The target is Stress-response A/B barrel domain-containing protein, from Faecalibaculum, and the binder is a nanobody; both chains are numbered sequentially from their first residue.

Target sequence: MTHIVFFELKDPTPENREALVKILQKLNTEDVPMAQSFECGADILGSDRSLDAALVVKLPADQLEAYANDPYHCRIKTEMAPLLQRSMTVDFD

Starting nanobody: QVQLVESGGGLVQAGGSLRLSCAASGRTFSIYYMGWFRQAPGKEREFVAAIIWGGSSTYYADSVKGRFTISRDNAKNTVYLQMNSLKPEDTAVYYCAADTDEYGLLGYRERADYWGQGTQVTVSS

This is the structural model for those sequences.
Amino acid sequence: MTHIVFFELKDPTPENREALVKILQKLNTEDVPMAQSFECGADILGSDRSLDAALVVKLPADQLEAYANDPYHCRIKTEMAPLLQRSMTVDFD
Amino acid sequence: QVQLVESGGGLVQAGGSLRLSCAASGRTFSIYYMGWFRQAPGKEREFVAAIIWGGSSTYYADSVKGRFTISRDNAKNTVYLQMNSLKPEDTAVYYCAADTDEYGLLGYRERADYWGQGTQVTVSS
């Protein structure tokens, strides 16, 4: 399955988008072994309809709860939390 | 889709202890964070404690550190707040809160997706 997360920052500056993506880039398949791939990036358009960054994760559908509970992933979430206003998700096969 | 029910509030003397419980029901597998907020009369609702999942990371407001302990019973979908060394300034309505935002750590946001009805805690001097 594909798990996509869209991020909204409390303070959406180019510097803060870069800071968020640097934290997201710590996610990897060796430390988070149920994940098959990670891709992330900051928004480059900056329109009134743009969010700040996205994360794309490929993983087995039956591993989504284990992924959500993974200690390394949870540590990365804690590191991002001060920057974030909200996130939203889309999940598909 | 998630219902939260608090219990364990009451009247207690300063220096005493109370244990609050919050039972979650409904679509509980989508909960990433649970915690407690409180609101004293004439004040804004404030964060007290949260537990993030996956191995028990916990967060506390500075005013309650060392006195309050948050814990979770995953089998019962229940969160507990053990409140020790209670002070009159701890008097408030305590609200259980839950967030389904995977990246929504309750201690960094003053909002949550789901709220309980609240339980009154009164600490007499």

Every structure and every effect on binding described here is the output of a prediction model, not of a laboratory measurement.

What happens if G54, a residue in CDR2 with no side chain to offer, becomes a long, positively charged arginine, G54R? The candidate ranks about level with the parent, which stays in place. In the parent, G54 makes only a faint contact with the target's N69. R54 instead lies against E65, an acidic residue on a target helix, and opposite charges plausibly favor that. Elsewhere the binder's Y103 loses its contact with the target's L84, so the predicted gain may simply be offset.

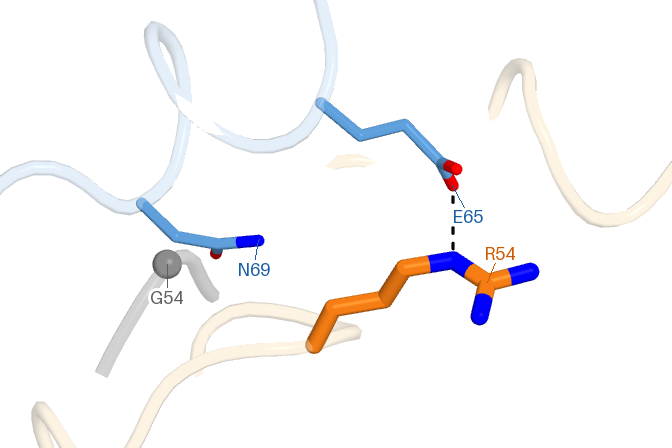
The substitution G54R, with the old side chain in gray, the new one in orange and the target's E65 and N69 in blue. Only one of the repeated predictions is pictured each time, with dashes for its possible hydrogen bonds; a bond that most other predictions lack is treated as absent in the text.

Y103 sits in CDR3. How much can depend on a single hydroxyl group, the only thing removed by Y103F? The candidate is predicted to bind far worse, and the parent is kept. Y103 is in contact with the target's V5, F7, K77, M80, L84 and S87, a largely greasy pocket with polar residues at its edge. The model finds no settled placement for F103, so its contacts can't be read. Phenylalanine keeps the aromatic ring, which suggests that the polar hydroxyl matters here, although no hydrogen bond from Y103 is listed in the parent.

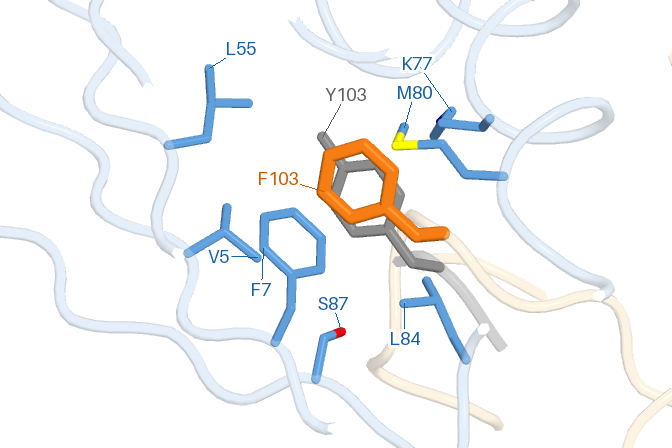
The substitution Y103F, shown with the target's V5, F7, L55, K77, M80, L84 and S87.

Also in CDR3 is D101. Would asparagine, nearly the same size but uncharged, serve as well in D101N? It ranks far lower, and the parent is unchanged. The aspartate hydrogen-bonds to S87 on a target strand, both to its backbone and to the residue itself, and rests against it too. With N101 the model no longer commits to a pose. Since asparagine can also form hydrogen bonds, the lost negative charge is the likelier reason.

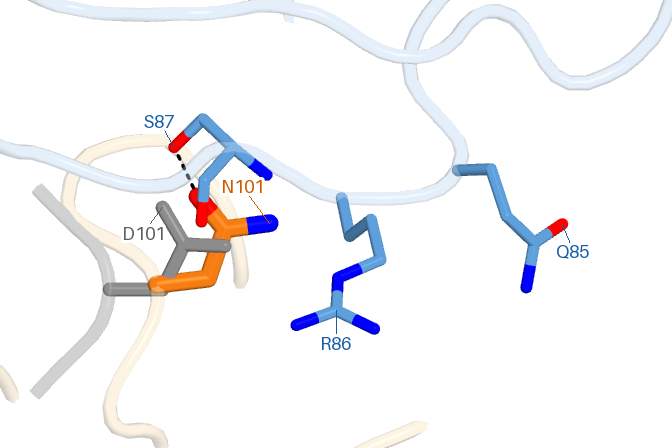
The substitution D101N, shown with the target's Q85, R86 and S87.

Now take two CDR3 residues at once, L105V and Y108V. Does trading a leucine and a tyrosine for two smaller, nonpolar valines help or hurt? This candidate is predicted to bind better, and it becomes the new parent. L105 had no steady contact with the target, while V105 rests against A81. Y108 touched A81 and P82 and made a hydrogen bond through its backbone to K10; V108 keeps the two nonpolar contacts but not that bond. S56, in CDR2, gains a backbone hydrogen bond to N69. Small nonpolar side chains plausibly suit the alanine and proline here, but the two substitutions came together, so neither can claim the improvement.

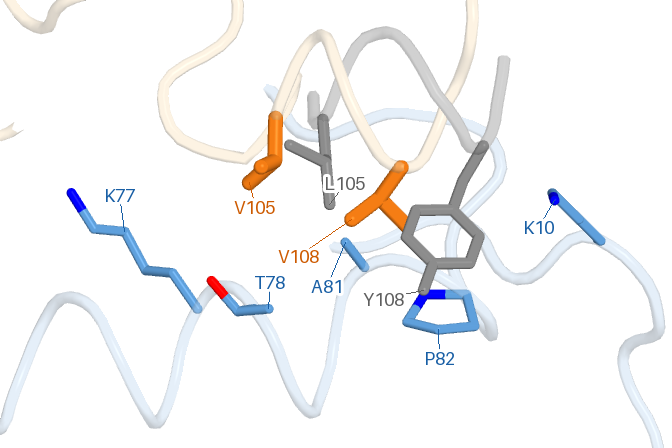
The substitutions L105V and Y108V, shown with the target's K10, K77, T78, A81 and P82.

In CDR2, S57T adds one methyl group and keeps the hydroxyl. Is there room for it, and any use? The candidate is a better predicted binder, and it replaces the parent. S57 already formed a cluster of hydrogen bonds with the target's N69, through its own backbone and to the backbone and body of N69. T57 retains all of them and now also touches C74. The extra nonpolar surface is a reasonable explanation, even though S56 loses its backbone bond to N69 and Y103 its contact with S87.

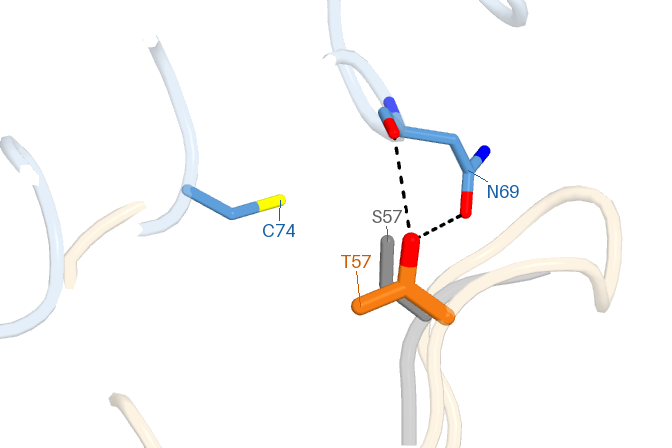
The substitution S57T, shown with the target's N69 and C74.

With that new parent, what does the pair D101N and R109G do, removing one negative and one positive charge from CDR3? It ranks far lower, so the parent stays. D101 still holds S87 by its hydrogen bonds, and R109 hydrogen-bonds to the backbone of Q85, the target residue two places earlier. In the candidate neither position has a dependable pose. D101N alone was just as damaging in the earlier parent, so the loss of that negative charge could account for much of this; what R109G adds can't be separated.

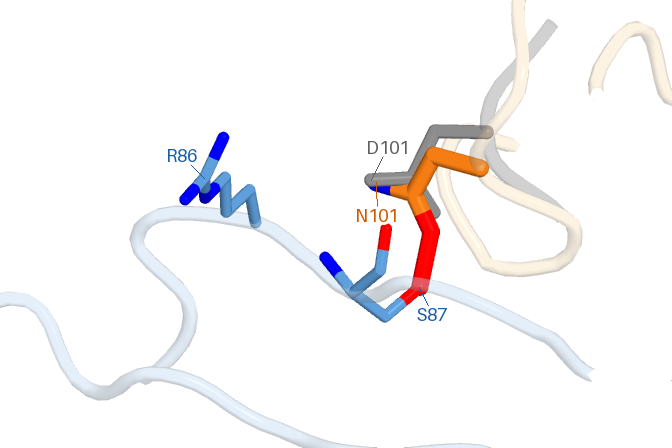
The substitution D101N from this pair, shown with the target's R86 and S87.

Suppose D101 is left alone and both nearby arginines change, in R109Y and R111G. Can CDR3 spare them? The candidate is predicted to bind far worse, and the parent is retained. R109 and R111 each hydrogen-bond to the backbone of the target's Q85. Neither Y109 nor G111 is placed with any certainty. Both long, charged side chains are gone, which probably costs those bonds, but the pair doesn't show which arginine matters more.

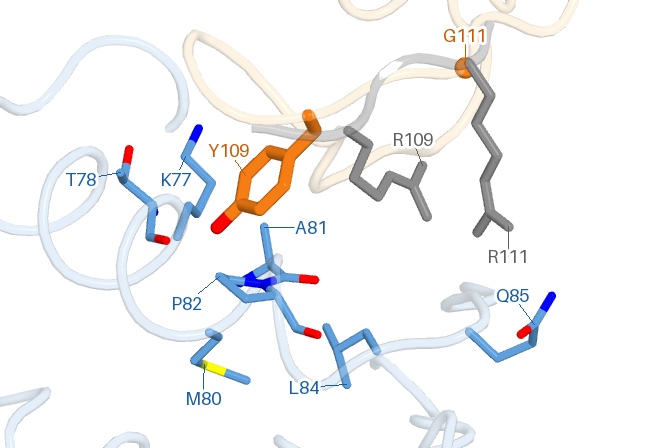
The substitutions R109Y and R111G, with the candidate laid onto the earlier pose, near the target's K77, T78, M80, A81, P82, L84 and Q85.

Over in CDR1, Y32Q swaps an aromatic side chain for a smaller polar one. Can glutamine fill in? It ranks lower, though not by the widest margin, and the parent stands. Y32 rests on the target's A68 and hydrogen-bonds to K77; Q32 keeps no lasting contact with the target. Its neighbor at the interface, W53, also loses L64, A68 and its backbone hydrogen bond to N69. The absence of a broad aromatic surface is a likely reason.

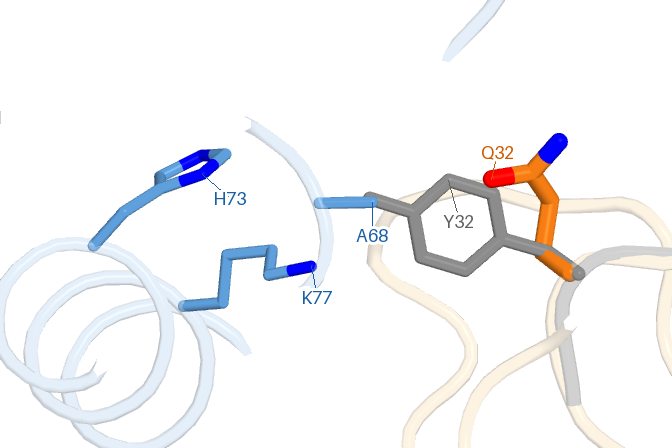
The substitution Y32Q, shown with the target's A68, H73 and K77.

Next come Y33H in CDR1 and V105L in CDR3, the second restoring the starting residue. Does the combination hold up? It is a far poorer predicted binder, and the parent remains. Y33 only grazes K77, while V105 touches both K77 and A81. Neither new residue has a pose the model trusts. Leucine is bulkier than valine, which may suit the space beside A81 less well, but Y33H changed at the same time and the blame can't be divided.

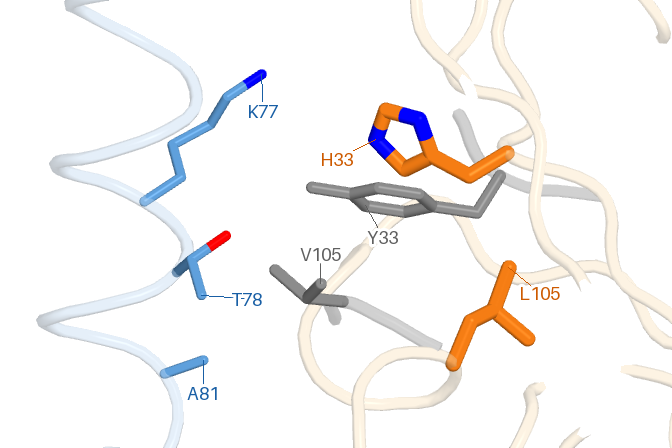
The substitutions Y33H and V105L, with the candidate laid onto the earlier pose, near the target's K77, T78 and A81.

What if R111 alone changes, to the shorter, uncharged asparagine of R111N? The candidate is predicted to bind far worse, and the parent is kept. R111's hydrogen bond to the backbone of Q85 disappears, and N111 finds no stable contact to replace it. Y103 regains a touch on S87, which evidently doesn't compensate in the prediction. The simplest inference is that asparagine is too short to do the arginine's work.

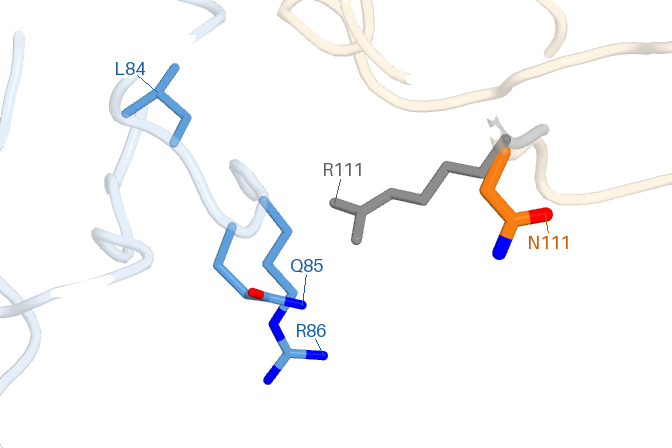
The substitution R111N, shown with the target's L84, Q85 and R86.

Valine has nearly the shape of threonine but no hydroxyl. In CDR2, how does T57V fare when S56G comes with it? This candidate ranks far lower, leaving the parent as it was. V57 still lies against N69 and C74, yet all three of T57's hydrogen bonds with N69 are gone. S56 had a hydrogen bond to N69, and G56 has one through its backbone instead. Y32 loses its bond to K77, while Y103 gains contact with S87. Losing the polar hydroxyl at 57 fits the result, though S56G may share in it.

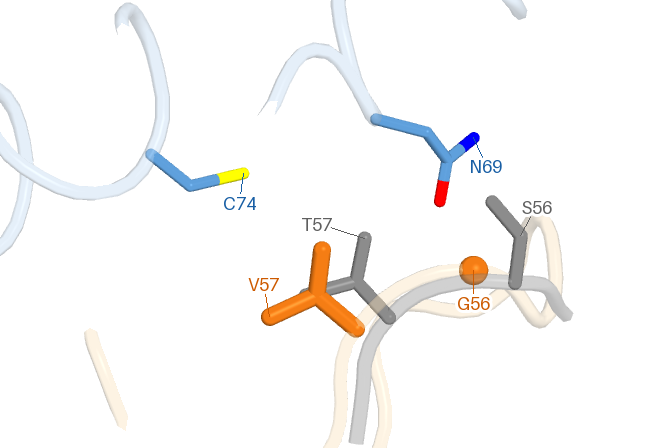
The substitutions S56G and T57V, shown with the target's N69 and C74.

Consider Y33H again, this time with E102L in CDR3, where a negative charge gives way to a greasy side chain. Does the pair work? It is predicted to bind far worse, and the parent holds its place. E102 hydrogen-bonds to H3 on a target strand, whereas Y33 has only its slight contact with K77. Neither H33 nor L102 settles into a reliable position. Leucine cannot replace the glutamate's hydrogen bond, a plausible part of the loss, but Y33H clouds the reading.

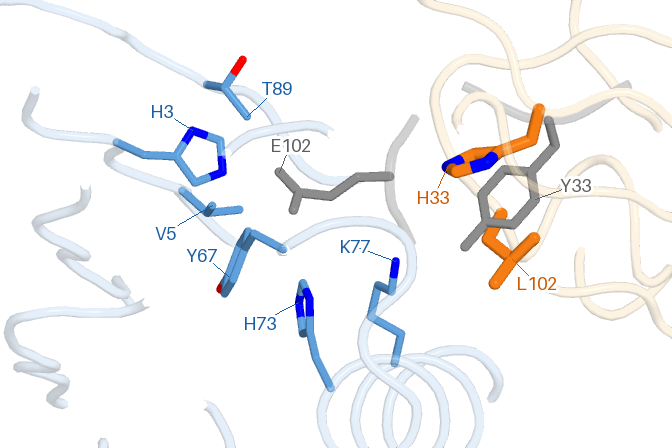
The substitutions Y33H and E102L, with the candidate laid onto the earlier pose, near the target's H3, V5, Y67, H73, K77 and T89.

Could histidine, a ring that can still form hydrogen bonds, stand in for the aspartate in D101H? The candidate ranks far lower, and the parent is unchanged. D101's hydrogen bonds to S87 and to its backbone are again what is at stake, and H101 has no pose to rely on. Like asparagine, histidine lacks the negative charge, so both substitutions point the same way.

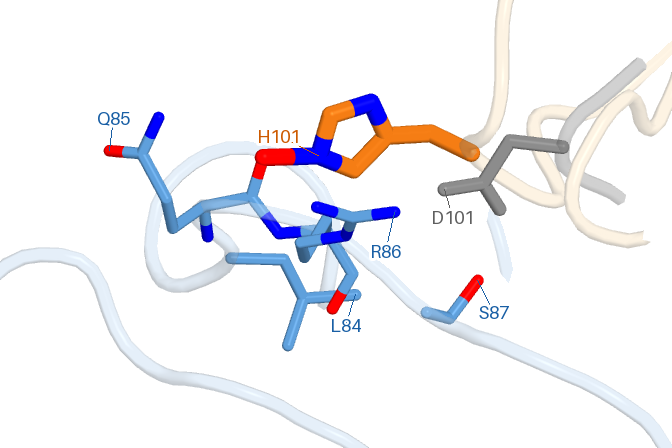
The substitution D101H, shown with the target's L84, Q85, R86 and S87.

Now Y33D in CDR1 is joined by T57I in CDR2, a bulkier, wholly nonpolar residue. Do they improve the fit? They give a far poorer predicted binder, and the parent stays. I57 touches N69 and C74 but makes none of T57's hydrogen bonds, and D33 has no lasting contact. Y32 loses both A68 and K77, and I52 in CDR2 loses A68. There are gains: E102 reaches T89, and Y103 hydrogen-bonds to H73 and, through its backbone, to S87. As with valine, the missing hydroxyl at 57 is a fair suspect, but Y33D prevents a clean verdict.

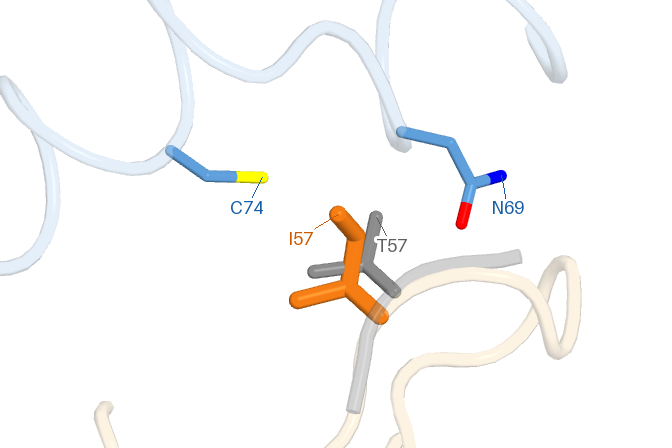
The substitution T57I from this pair, shown with the target's N69 and C74.

Back at glycine 54, what does a large aromatic side chain bring in G54Y? The candidate ranks about the same, so the parent is not replaced. G54 has slight contacts with E65 and N69; Y54 lies against E65 and makes a backbone hydrogen bond to N69, as S56 now does too. Yet the adjacent W53 gives up L64, E65 and A68. The new contacts seem to be paid for by the old ones.

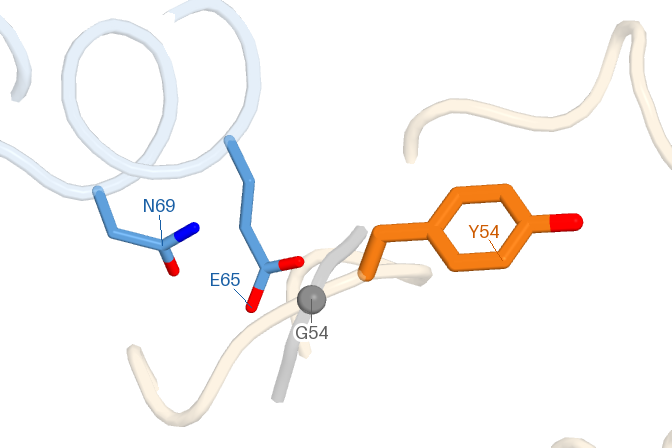
The substitution G54Y, shown with the target's E65 and N69.

With E102L once more, does it matter if Y33 becomes a nonpolar isoleucine, Y33I? This pair is predicted to bind far worse, and the parent is kept. The contacts at risk are the same: E102's hydrogen bond to H3 and Y33's faint touch on K77. Neither replacement is confidently placed. The lost polarity at 102 is consistent with the outcome, but position 33 changed here as well.

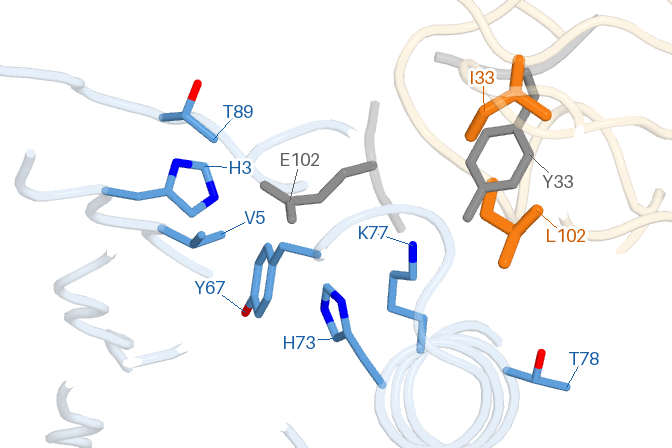
The substitutions Y33I and E102L, with the candidate laid onto the earlier pose, near the target's H3, V5, Y67, H73, K77, T78 and T89.

Y103F was tried in the starting design; does it behave differently now that V105, V108 and T57 surround the interface? It still ranks far lower, and the parent remains. Y103 touches V5, F7, K77, M80 and L84, and F103 again has no trustworthy pose. The listed contacts don't fully explain so large a drop, but the lost hydroxyl is once more the only chemical change.

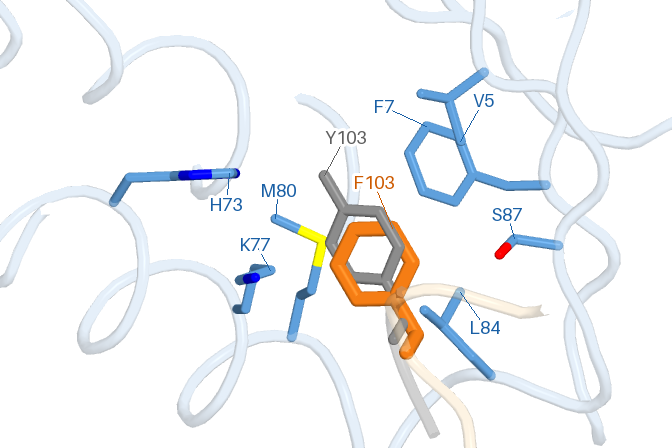
The substitution Y103F in the later parent, shown with the target's V5, F7, H73, K77, M80, L84 and S87.

Two tyrosines can also be replaced together, Y32T in CDR1 and Y103I in CDR3. Are smaller side chains enough? The candidate is predicted to bind far worse, and the parent stands. Y32's contact with A68 and hydrogen bond to K77 are at stake, along with Y103's broad contact with the pocket. Neither T32 nor I103 is placed reliably. Both aromatic rings are lost, a likely cause, though the shares can't be told apart.

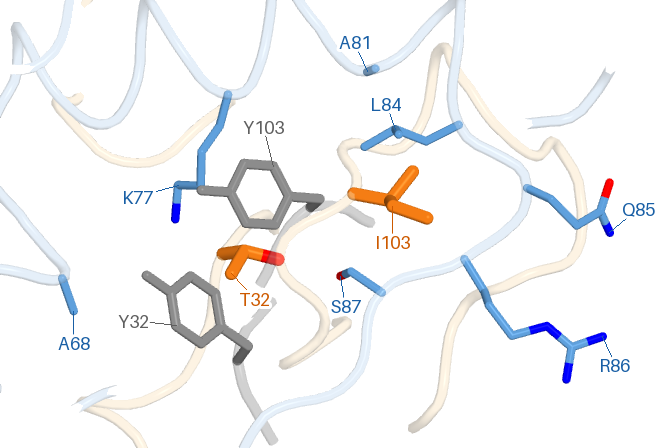
The substitutions Y32T and Y103I, shown with the target's A68, K77, A81, L84, Q85, R86 and S87.

W53 is the large aromatic residue of CDR2. Can a polar glutamine take its place in W53Q? It is a far poorer predicted binder, and the parent is retained. W53 covers L64, E65 and A68 and makes a backbone hydrogen bond to N69; Q53 has only a hydrogen bond to K77. The whole pose shifts. S30 bonds to E65, I52 touches C74 and Y103 bonds to H73, but Y32 loses A68 and K77, and I52 loses A68. Glutamine probably offers too little nonpolar surface for this patch.

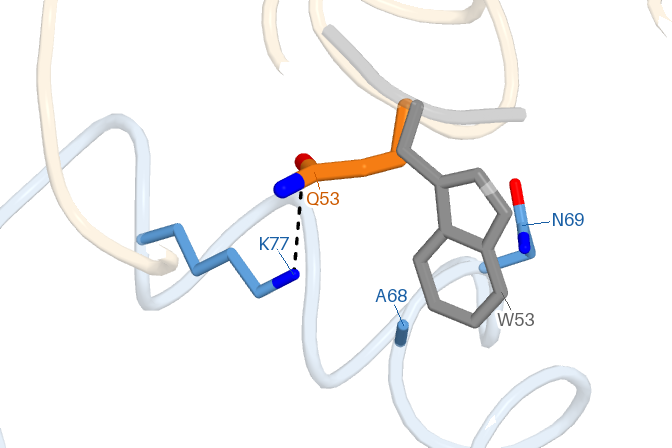
The substitution W53Q, with the old binder laid onto the new pose, near the target's A68, N69 and K77.

The best design overall is therefore the parent that carries L105V, Y108V and S57T, and it is predicted to bind far better than the starting nanobody.

Final design: QVQLVESGGGLVQAGGSLRLSCAASGRTFSIYYMGWFRQAPGKEREFVAAIIWGGSTTYYADSVKGRFTISRDNAKNTVYLQMNSLKPEDTAVYYCAADTDEYGVLGVRERADYWGQGTQVTVSS

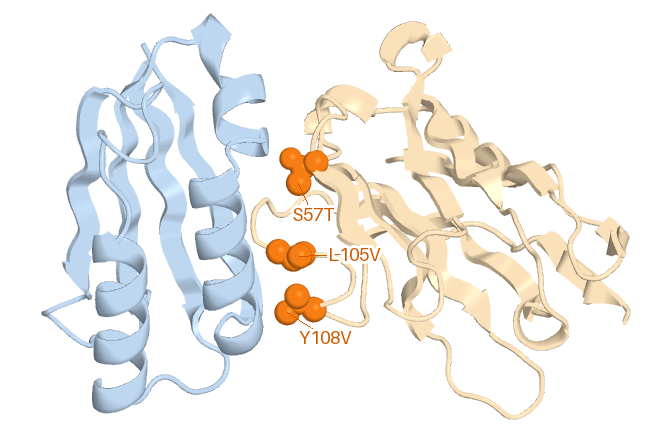
The whole final complex, with the target in pale blue, the binder in pale orange and the side chains that differ from the start as orange spheres.

What does this target want from a binder? The predictions favor a negative charge at binder position 101, facing the target's S87: neither asparagine nor histidine substitutes for aspartate. They favor tyrosine at 103, with both its ring and its hydroxyl, in the pocket lined by V5, F7, K77, M80 and L84. Arginine at 111 should stay, to reach the backbone of Q85; R109 appears to do similar work, but was only changed alongside other residues.

On the helical side, the predictions favor broad aromatic side chains at 32 and 53, over A68 and its neighbors, and threonine at 57, which combines hydrogen bonds to N69 with contact to C74. Purely nonpolar residues at 57 are best avoided, with some doubt because each came with a second substitution. Small valines at 105 and 108 suit A81 and P82 as a pair, their separate merits unknown. Glutamate at 102, bonded to H3, is worth keeping, although leucine there was never tested apart from a change at 33. Tyrosine at 33 is also the safer choice, but its slight contact doesn't explain why, and no substitution there was made alone. Position 54 tolerates arginine or tyrosine without predicted benefit: a new contact helps little if its neighbors lose theirs.